Sequence changes in a minibinder against an Actinomycetes thioesterase

The target was a thioesterase from Actinomycetes: MEWIDTDAAGIYHNSTVTRLVEATEAALVRERGLDGYFPVAPRVRFEADFEAPLFFGQEVTTTVAVTELGTSSMTFSFEVWGEAFEGAERVRAAKGRYVTVHLDRTGPGRPTSAPWPTDWVQRLRG

The starting minibinder had this sequence: HSSEEDLPFELTLGYLLDPDEKVVVLFVFGKEYPYEELRGSKYATVYRMVEEIFEELRRMKEAQ

Predicted structure:
Amino acid sequence: MEWIDTDAAGIYHNSTVTRLVEATEAALVRERGLDGYFPVAPRVRFEADFEAPLFFGQEVTTTVAVTELGTSSMTFSFEVWGEAFEGAERVRAAKGRYVTVHLDRTGPGRPTSAPWPTDWVQRLRG
Amino acid sequence: HSSEEDLPFELTLGYLLDPDEKVVVLFVFGKEYPYEELRGSKYATVYRMVEEIFEELRRMKEAQ
Repeated sequence: MEWIDTDAAGIYHNSTVTRLVEATEAALVRERGLDGYFPVAPRVRFEADFEAPLFFGQEVTTTVAVTELGTSSMTFSFEVWGEAFEGAERVRAAKGRYVTVHLDRTGPGRPTSAPWPTDWVQRLRG
Repeated sequence: HSSEEDLPFELTLGYLLDPDEKVVVLFVFGKEYPYEELRGSKYATVYRMVEEIFEELRRMKEAQ
């Protein structure tokens, strides 16, 4: 019997997890109206634990939350869950956190960190 | 962790990992956005990212 006769190699790719997280982040910043976020908010730290594979045919739930809002930085946490599948209970496939930093690219020389626009801070809090 | 401003900003996407079915649901404060509705909403960028995820899943499935 091949546990792999469908898609048994599993989806261990960290790129798949990263794409799921990024799509969820995009939805979050769009919901809050942060237009132009991604070009000015590079990710400067990313930590992930990959705890279980995902499989084709499995439902997956990805949650992203802002857990800290600094003057020039934003910290996100994420979890990726594979829902109950083929007789197994739901399992956390990955968890982690990452930090983005607001960069001011308008001056000469290297981009420097800068406070988030005030209206963005208000949109995130309100 | 908590901060003085208390940040419960979170959002969830649900997927079926089947590139031929393309089932995705966005949950925003109790509101559901099925896949077909994302394209015409303020989440159109998310729709394009979801398309890329399904294309990657298709490539991975074919490589097996």

All structures and binding outcomes here were computed, and none was measured.

The first variant, Y43G, was predicted to reduce affinity sharply compared with the starting design. In a binder loop, Y43 had rested against A27, R30 and E31 on a target helix. With glycine, the binder could not be placed reliably on the target. Removing the ring probably cost both its packing and some of the loop's rigidity.

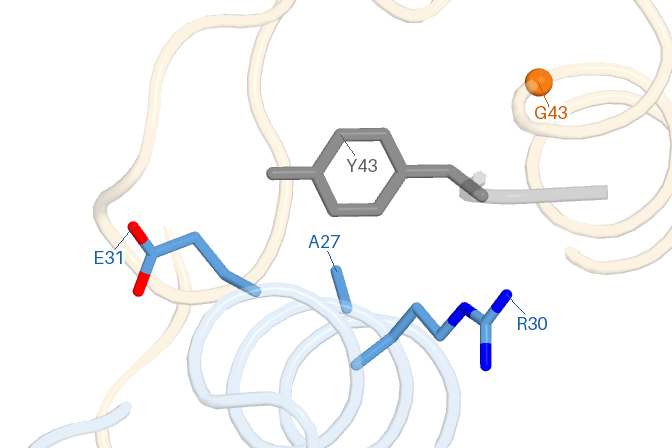
Y43G overlaid on the earlier pose, with the old side chain in gray, the new residue in orange and target A27, R30 and E31 in blue. Only one of the repeated predictions is pictured each time, with dashes for its possible hydrogen bonds; the discussion ignores those that don't recur across predictions.

With M60S, the binder was expected to bind much less tightly than the start. M60, near the end of the binder's helix, had reached the target's loop residues I11 and H13. Serine is short and polar, so it probably could not replace that packing, and no convincing complex emerged.

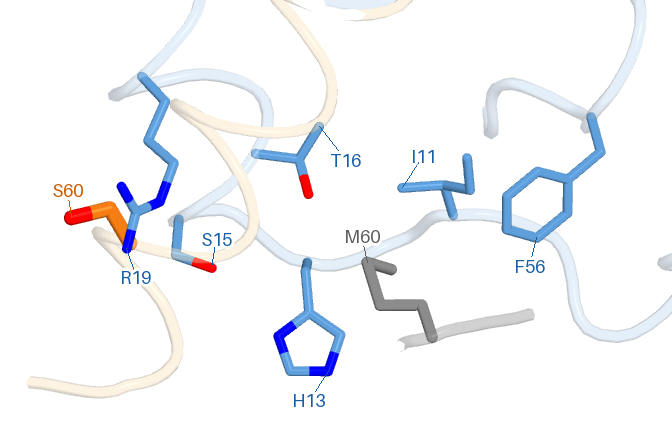
M60S overlaid on the earlier pose, near target I11, H13 and F56.

Judged against the start, the K42Y/V46I variant's predicted hold on the target was far looser. The binder's loop residue K42 had lain against target R30 and hydrogen-bonded to it through its backbone, while V46 in the binder's helix had met target A26 and A27. The variant's position was uncertain. A larger side chain may fit poorly opposite those alanines, but either mutation could have been responsible.

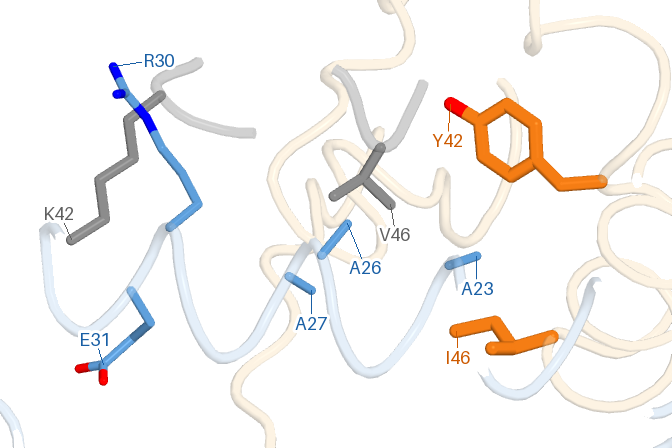
K42Y/V46I overlaid on the earlier pose, beside target A26, A27 and R30.

Bearing K42Y/M49K, the binder was modelled to bind much less strongly than the start, again without a dependable pose. M49 in its helix had covered target E22, A23 and A26. Lysine might pair with the glutamate, but it would also bring a charge against nonpolar alanines. Since K42Y was present here too, the effect of M49K could not be separated.

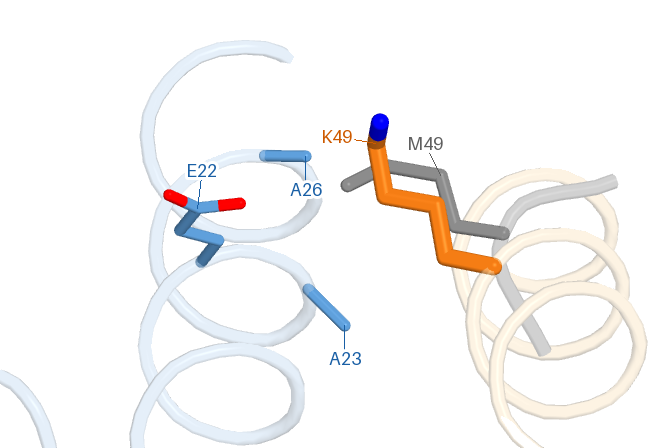
M49K with target E22, A23 and A26.

F9P, compared with the start, was predicted to enhance affinity greatly, and it became the best design so far. F9, in the loop before the binder's first strand, had contacted target R32, V66 and L124 and shared a backbone hydrogen bond with V66. Proline only grazed R32 in this model, but its neighbours gained contacts: binder L7 with target T67, and binder P8 with target R32 and L124. Proline restricts the backbone, and may have held the loop in a shape that suited this surface.

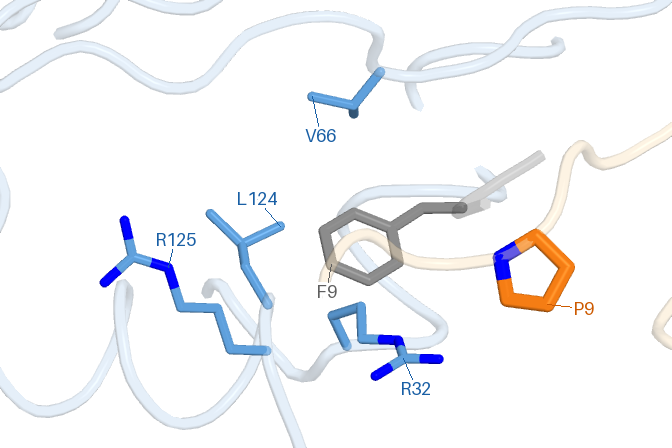
F9P with target R32, V66, L124 and R125.

With D6E added, the binder was expected to bind less tightly than with F9P alone. D6, earlier in the same loop, had only brushed target L124 and R125, and the longer glutamate made no consistent contact. Such faint interactions did not explain the loss.

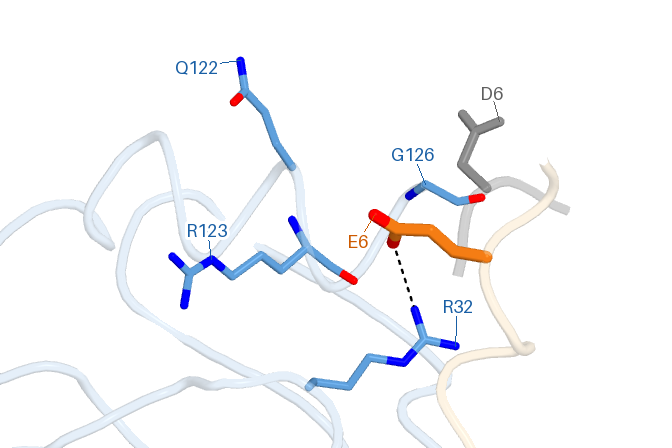
D6E near target R32, Q122, R123 and G126, with the old binder overlaid on the new pose.

Against the best design so far, the L11S/L57V variant's computed grip was far looser. L11, in the binder's first strand, had packed against target A27, L28 and E31 while its backbone paired with V64. L57, in the binder's helix, had touched target F56. Both side chains shrank and one became polar, so lost hydrophobic packing at either site could explain why the binder found no clear placement.

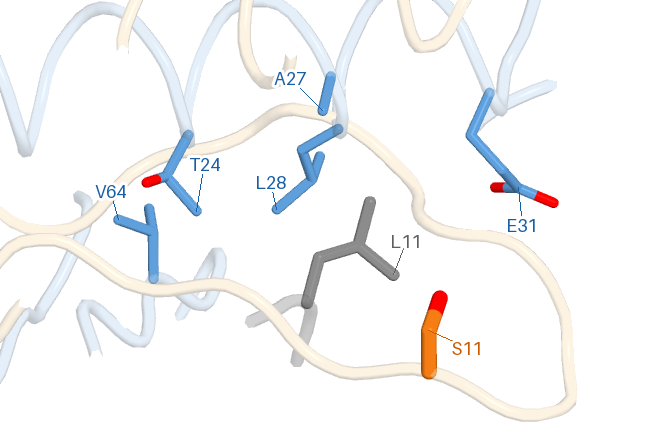
L11S overlaid on the earlier pose, among target A27, L28, E31 and V64.

Carrying P9N, the binder was predicted to bind less strongly than its proline parent. Yet asparagine touched more of the target, hydrogen-bonding to R32 and to the backbones of V66 and L124, and binder K42 and Y43 gained polar contacts with target E31. Meanwhile, binder L7 lost target V66 and T67, and binder P8 lost target R32. The loop's shape seemed to matter more than the added hydrogen bonds, which must compete with water.

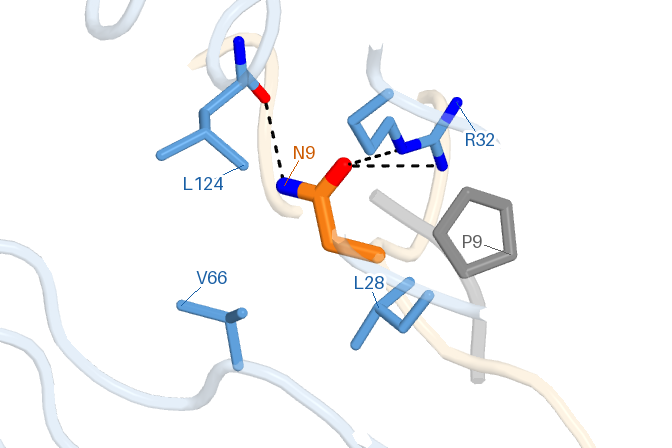
P9N with target L28, R32, V66 and L124.

P19L, compared with the best design so far, was predicted to reduce affinity greatly. In the loop after the binder's first strand, leucine settled against target F56, which proline had hardly reached, but binder L17 lost its contact with target L54. This proline may have helped position the end of the strand, a role that extra hydrophobic surface could not fill.

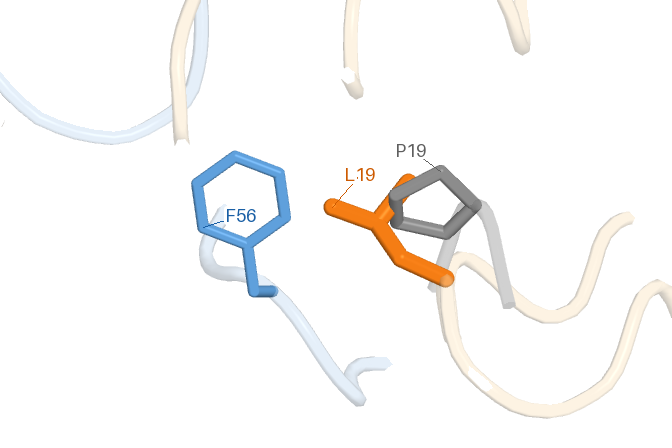
P19L beside target F56.

With L17D/Q64N, the binder was expected to bind far less tightly than the F9P design. Its strand residue L17 had nestled against target L54 and V60, with backbone hydrogen bonds to G57 and Q58, whereas its terminal Q64 had only skimmed target A9, G10 and F56. No trustworthy pose remained. Placing a charge at the hydrophobic L17 site was the likelier cause, though neither mutation was tested alone.

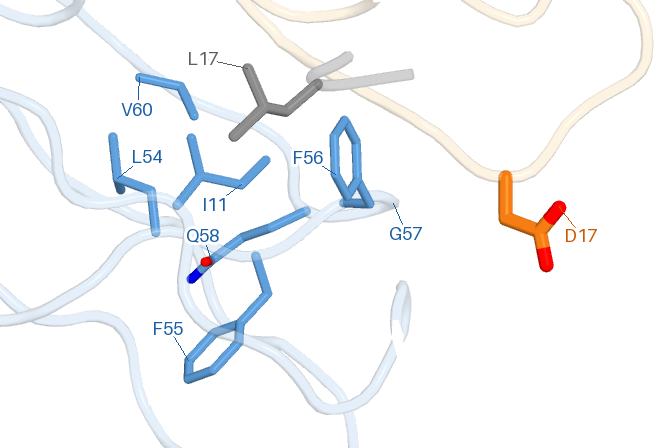
L17D overlaid on the earlier pose, with target L54, G57, Q58 and V60.

Judged against the same design, the H1L/Y43I variant's modelled hold was much looser, and its placement was unresolved. The binder's first residue had made a backbone hydrogen bond to target R125, which leucine could in principle keep. Branched isoleucine, however, may be a poor substitute for a flat ring across target A27, R30 and E31. That would agree with Y43G, without ruling out a cost from H1L.

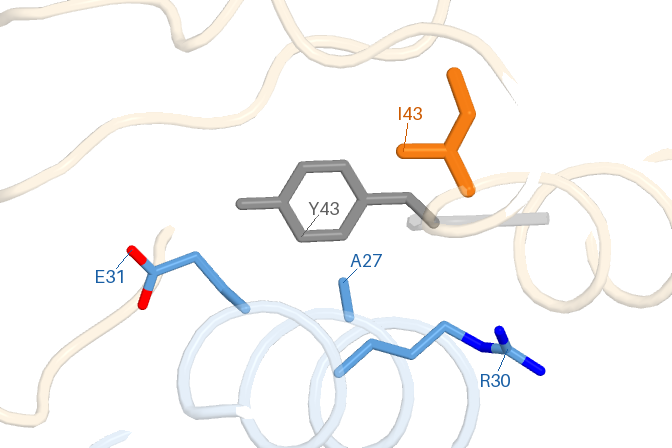
Y43I with target A27, R30 and E31.

Bearing L26F, the binder was computed to bind much less strongly than the best design so far. L26, in its second strand, had packed against target A27, while phenylalanine made only a glancing contact with target E59. Binder P9 gained contacts with target V66 and L124, but binder L7 and P8 lost the same ones as in P9N. The ring was perhaps too bulky for the leucine's place and shifted the surrounding fit.

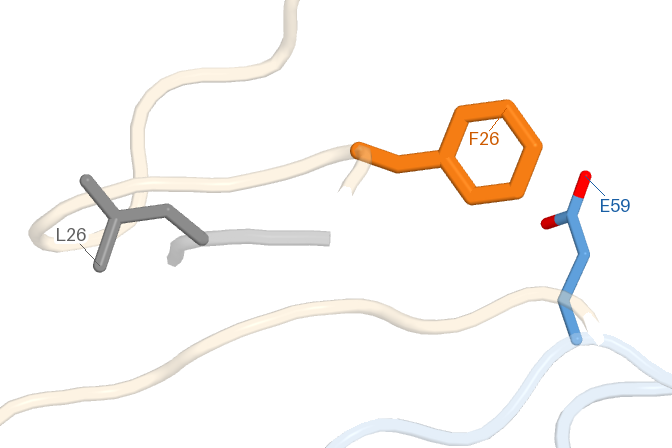
L26F near target E59, with the old binder overlaid on the new pose.

L11A/Y15I, compared with the F9P design, was predicted to enhance affinity, and both mutations were carried forward. These first-strand positions kept their backbone hydrogen bonds to target V64 and V60. A11 still touched target L28 but no longer A27 or E31, and I15 lacked the tyrosine's contact with target L20. Elsewhere, target E31 gained a salt bridge with binder K42 and a hydrogen bond with Y43, while binder E56 hydrogen-bonded to target T16. Smaller side chains may have let the binder settle better, although the credit could not be divided between them.

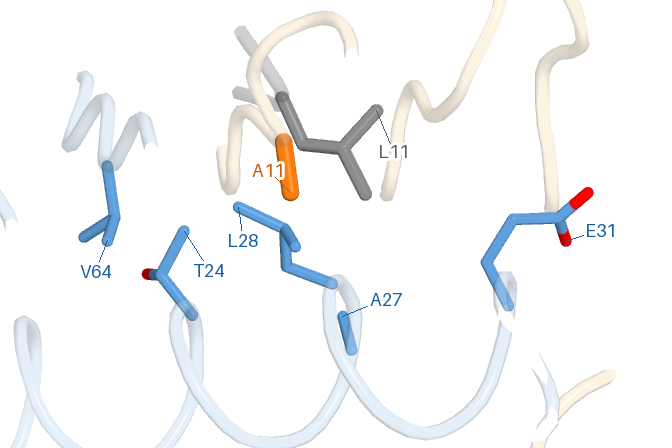
L11A with target A27, L28, E31 and V64.

With E10Q, the binder was expected to bind about as tightly as this new best design, so E10 stayed. Both side chains lay against target T63 and A65 from the first strand, suggesting that the charge mattered little. Nearby, binder P9 gained a backbone hydrogen bond with target V66, and binder P8 lost touch with target L124.

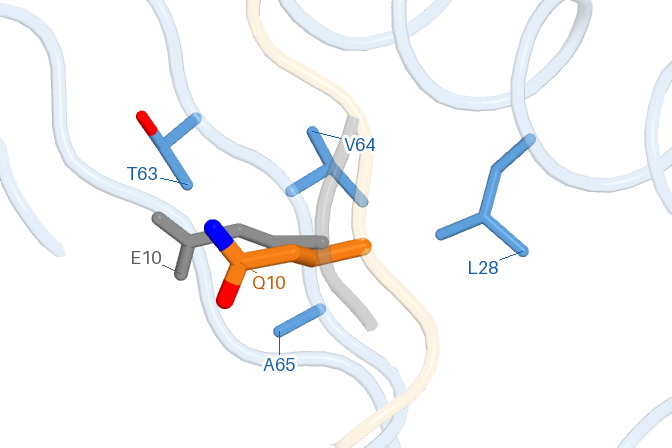
E10Q with target T63, V64 and A65.

Set against the best design so far, the F29R/Y43H variant's predicted hold was far looser. The binder's loop residue F29 had leaned on target E31 and R32. Arginine formed a salt bridge with E31 but also sat close to the positive R32. The binder adopted a different pose, in which H43 had none of the tyrosine's steady contacts. Charge repulsion may have contributed, but this pair alone could not show which mutation did the harm.

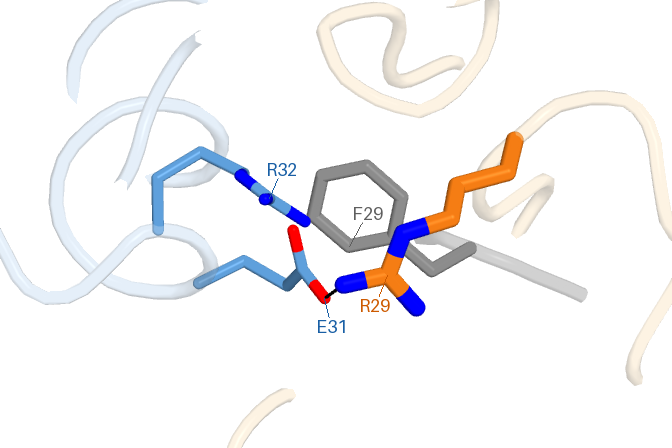
F29R beside target E31 and R32.

Carrying F29G, the binder was modelled to bind more strongly, making this the best design so far. Glycine scarcely met target E31 and gave up the ring's contact with R32. Binder I15 now reached target L20, while K42 and Y43 lost their polar bonds to E31. The contacts offered no clear explanation, though glycine may have eased strain in the loop.

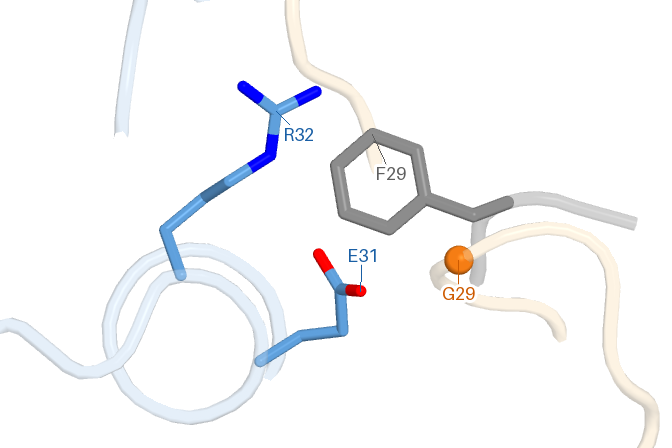
F29G beside target E31 and R32.

Y43H, compared with the F29G design, was predicted to roughly preserve affinity, and tyrosine was retained. Histidine covered the same target residues, A27, R30 and E31, and hydrogen-bonded to E31. Binder K42 traded its packing against R30 for a salt bridge with E31, and binder I15 lost target L20. A smaller ring was therefore tolerated here, suggesting that the F29R/Y43H loss depended on the arginine, alone or in combination.

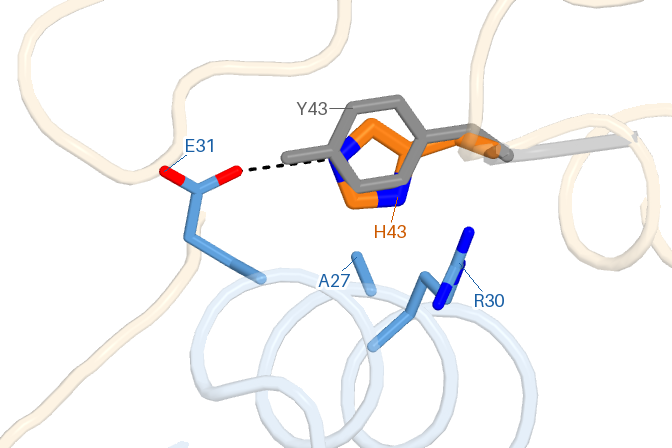
Y43H with target A27, R30 and E31.

The best design overall carried F9P/L11A/Y15I/F29G. It had a confidently modelled interface and was predicted to bind far better than the start.

Its sequence was: HSSEEDLPPEATLGILLDPDEKVVVLFVGGKEYPYEELRGSKYATVYRMVEEIFEELRRMKEAQ

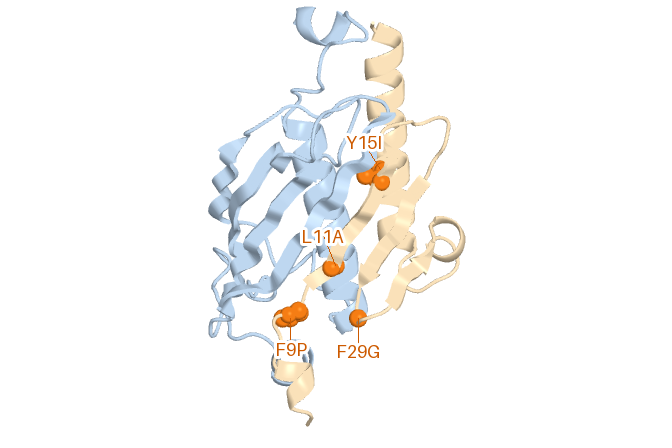
The final complex, with the target in pale blue, the binder in pale orange and the changes F9P, L11A, Y15I and F29G as orange spheres.

For this target, the predictions favored a binder strand whose backbone, from position 9 to 17, paired with the target's stretch from G57 to V66. Along it they preferred proline at 9, alanine at 11 together with isoleucine at 15, and a hydrophobic leucine at 17 against target L54 and V60. Position 10 accepted glutamate or glutamine. Beyond the strand, they favored proline at 19, leucine at 26, glycine at 29 and a flat ring at 43, either tyrosine or, alongside G29, histidine. The best design's helix kept nonpolar V46, M49, I53, L57 and M60 against the target, with the acidic E52 and E56 pairing with target R19, though only M60 was tested alone.

The predictions argued against stripping the side chains at 43 or 60, enlarging 26, lengthening the aspartate at 6, or replacing the prolines at 9 and 19. Less certainly, because they came in pairs, serine at 11 and charges at 17, 29 or 49 were also disfavored. Extra contacts at a mutated residue were a poor guide to predicted affinity, and every change that was kept made a side chain smaller while preserving the central strand pairing.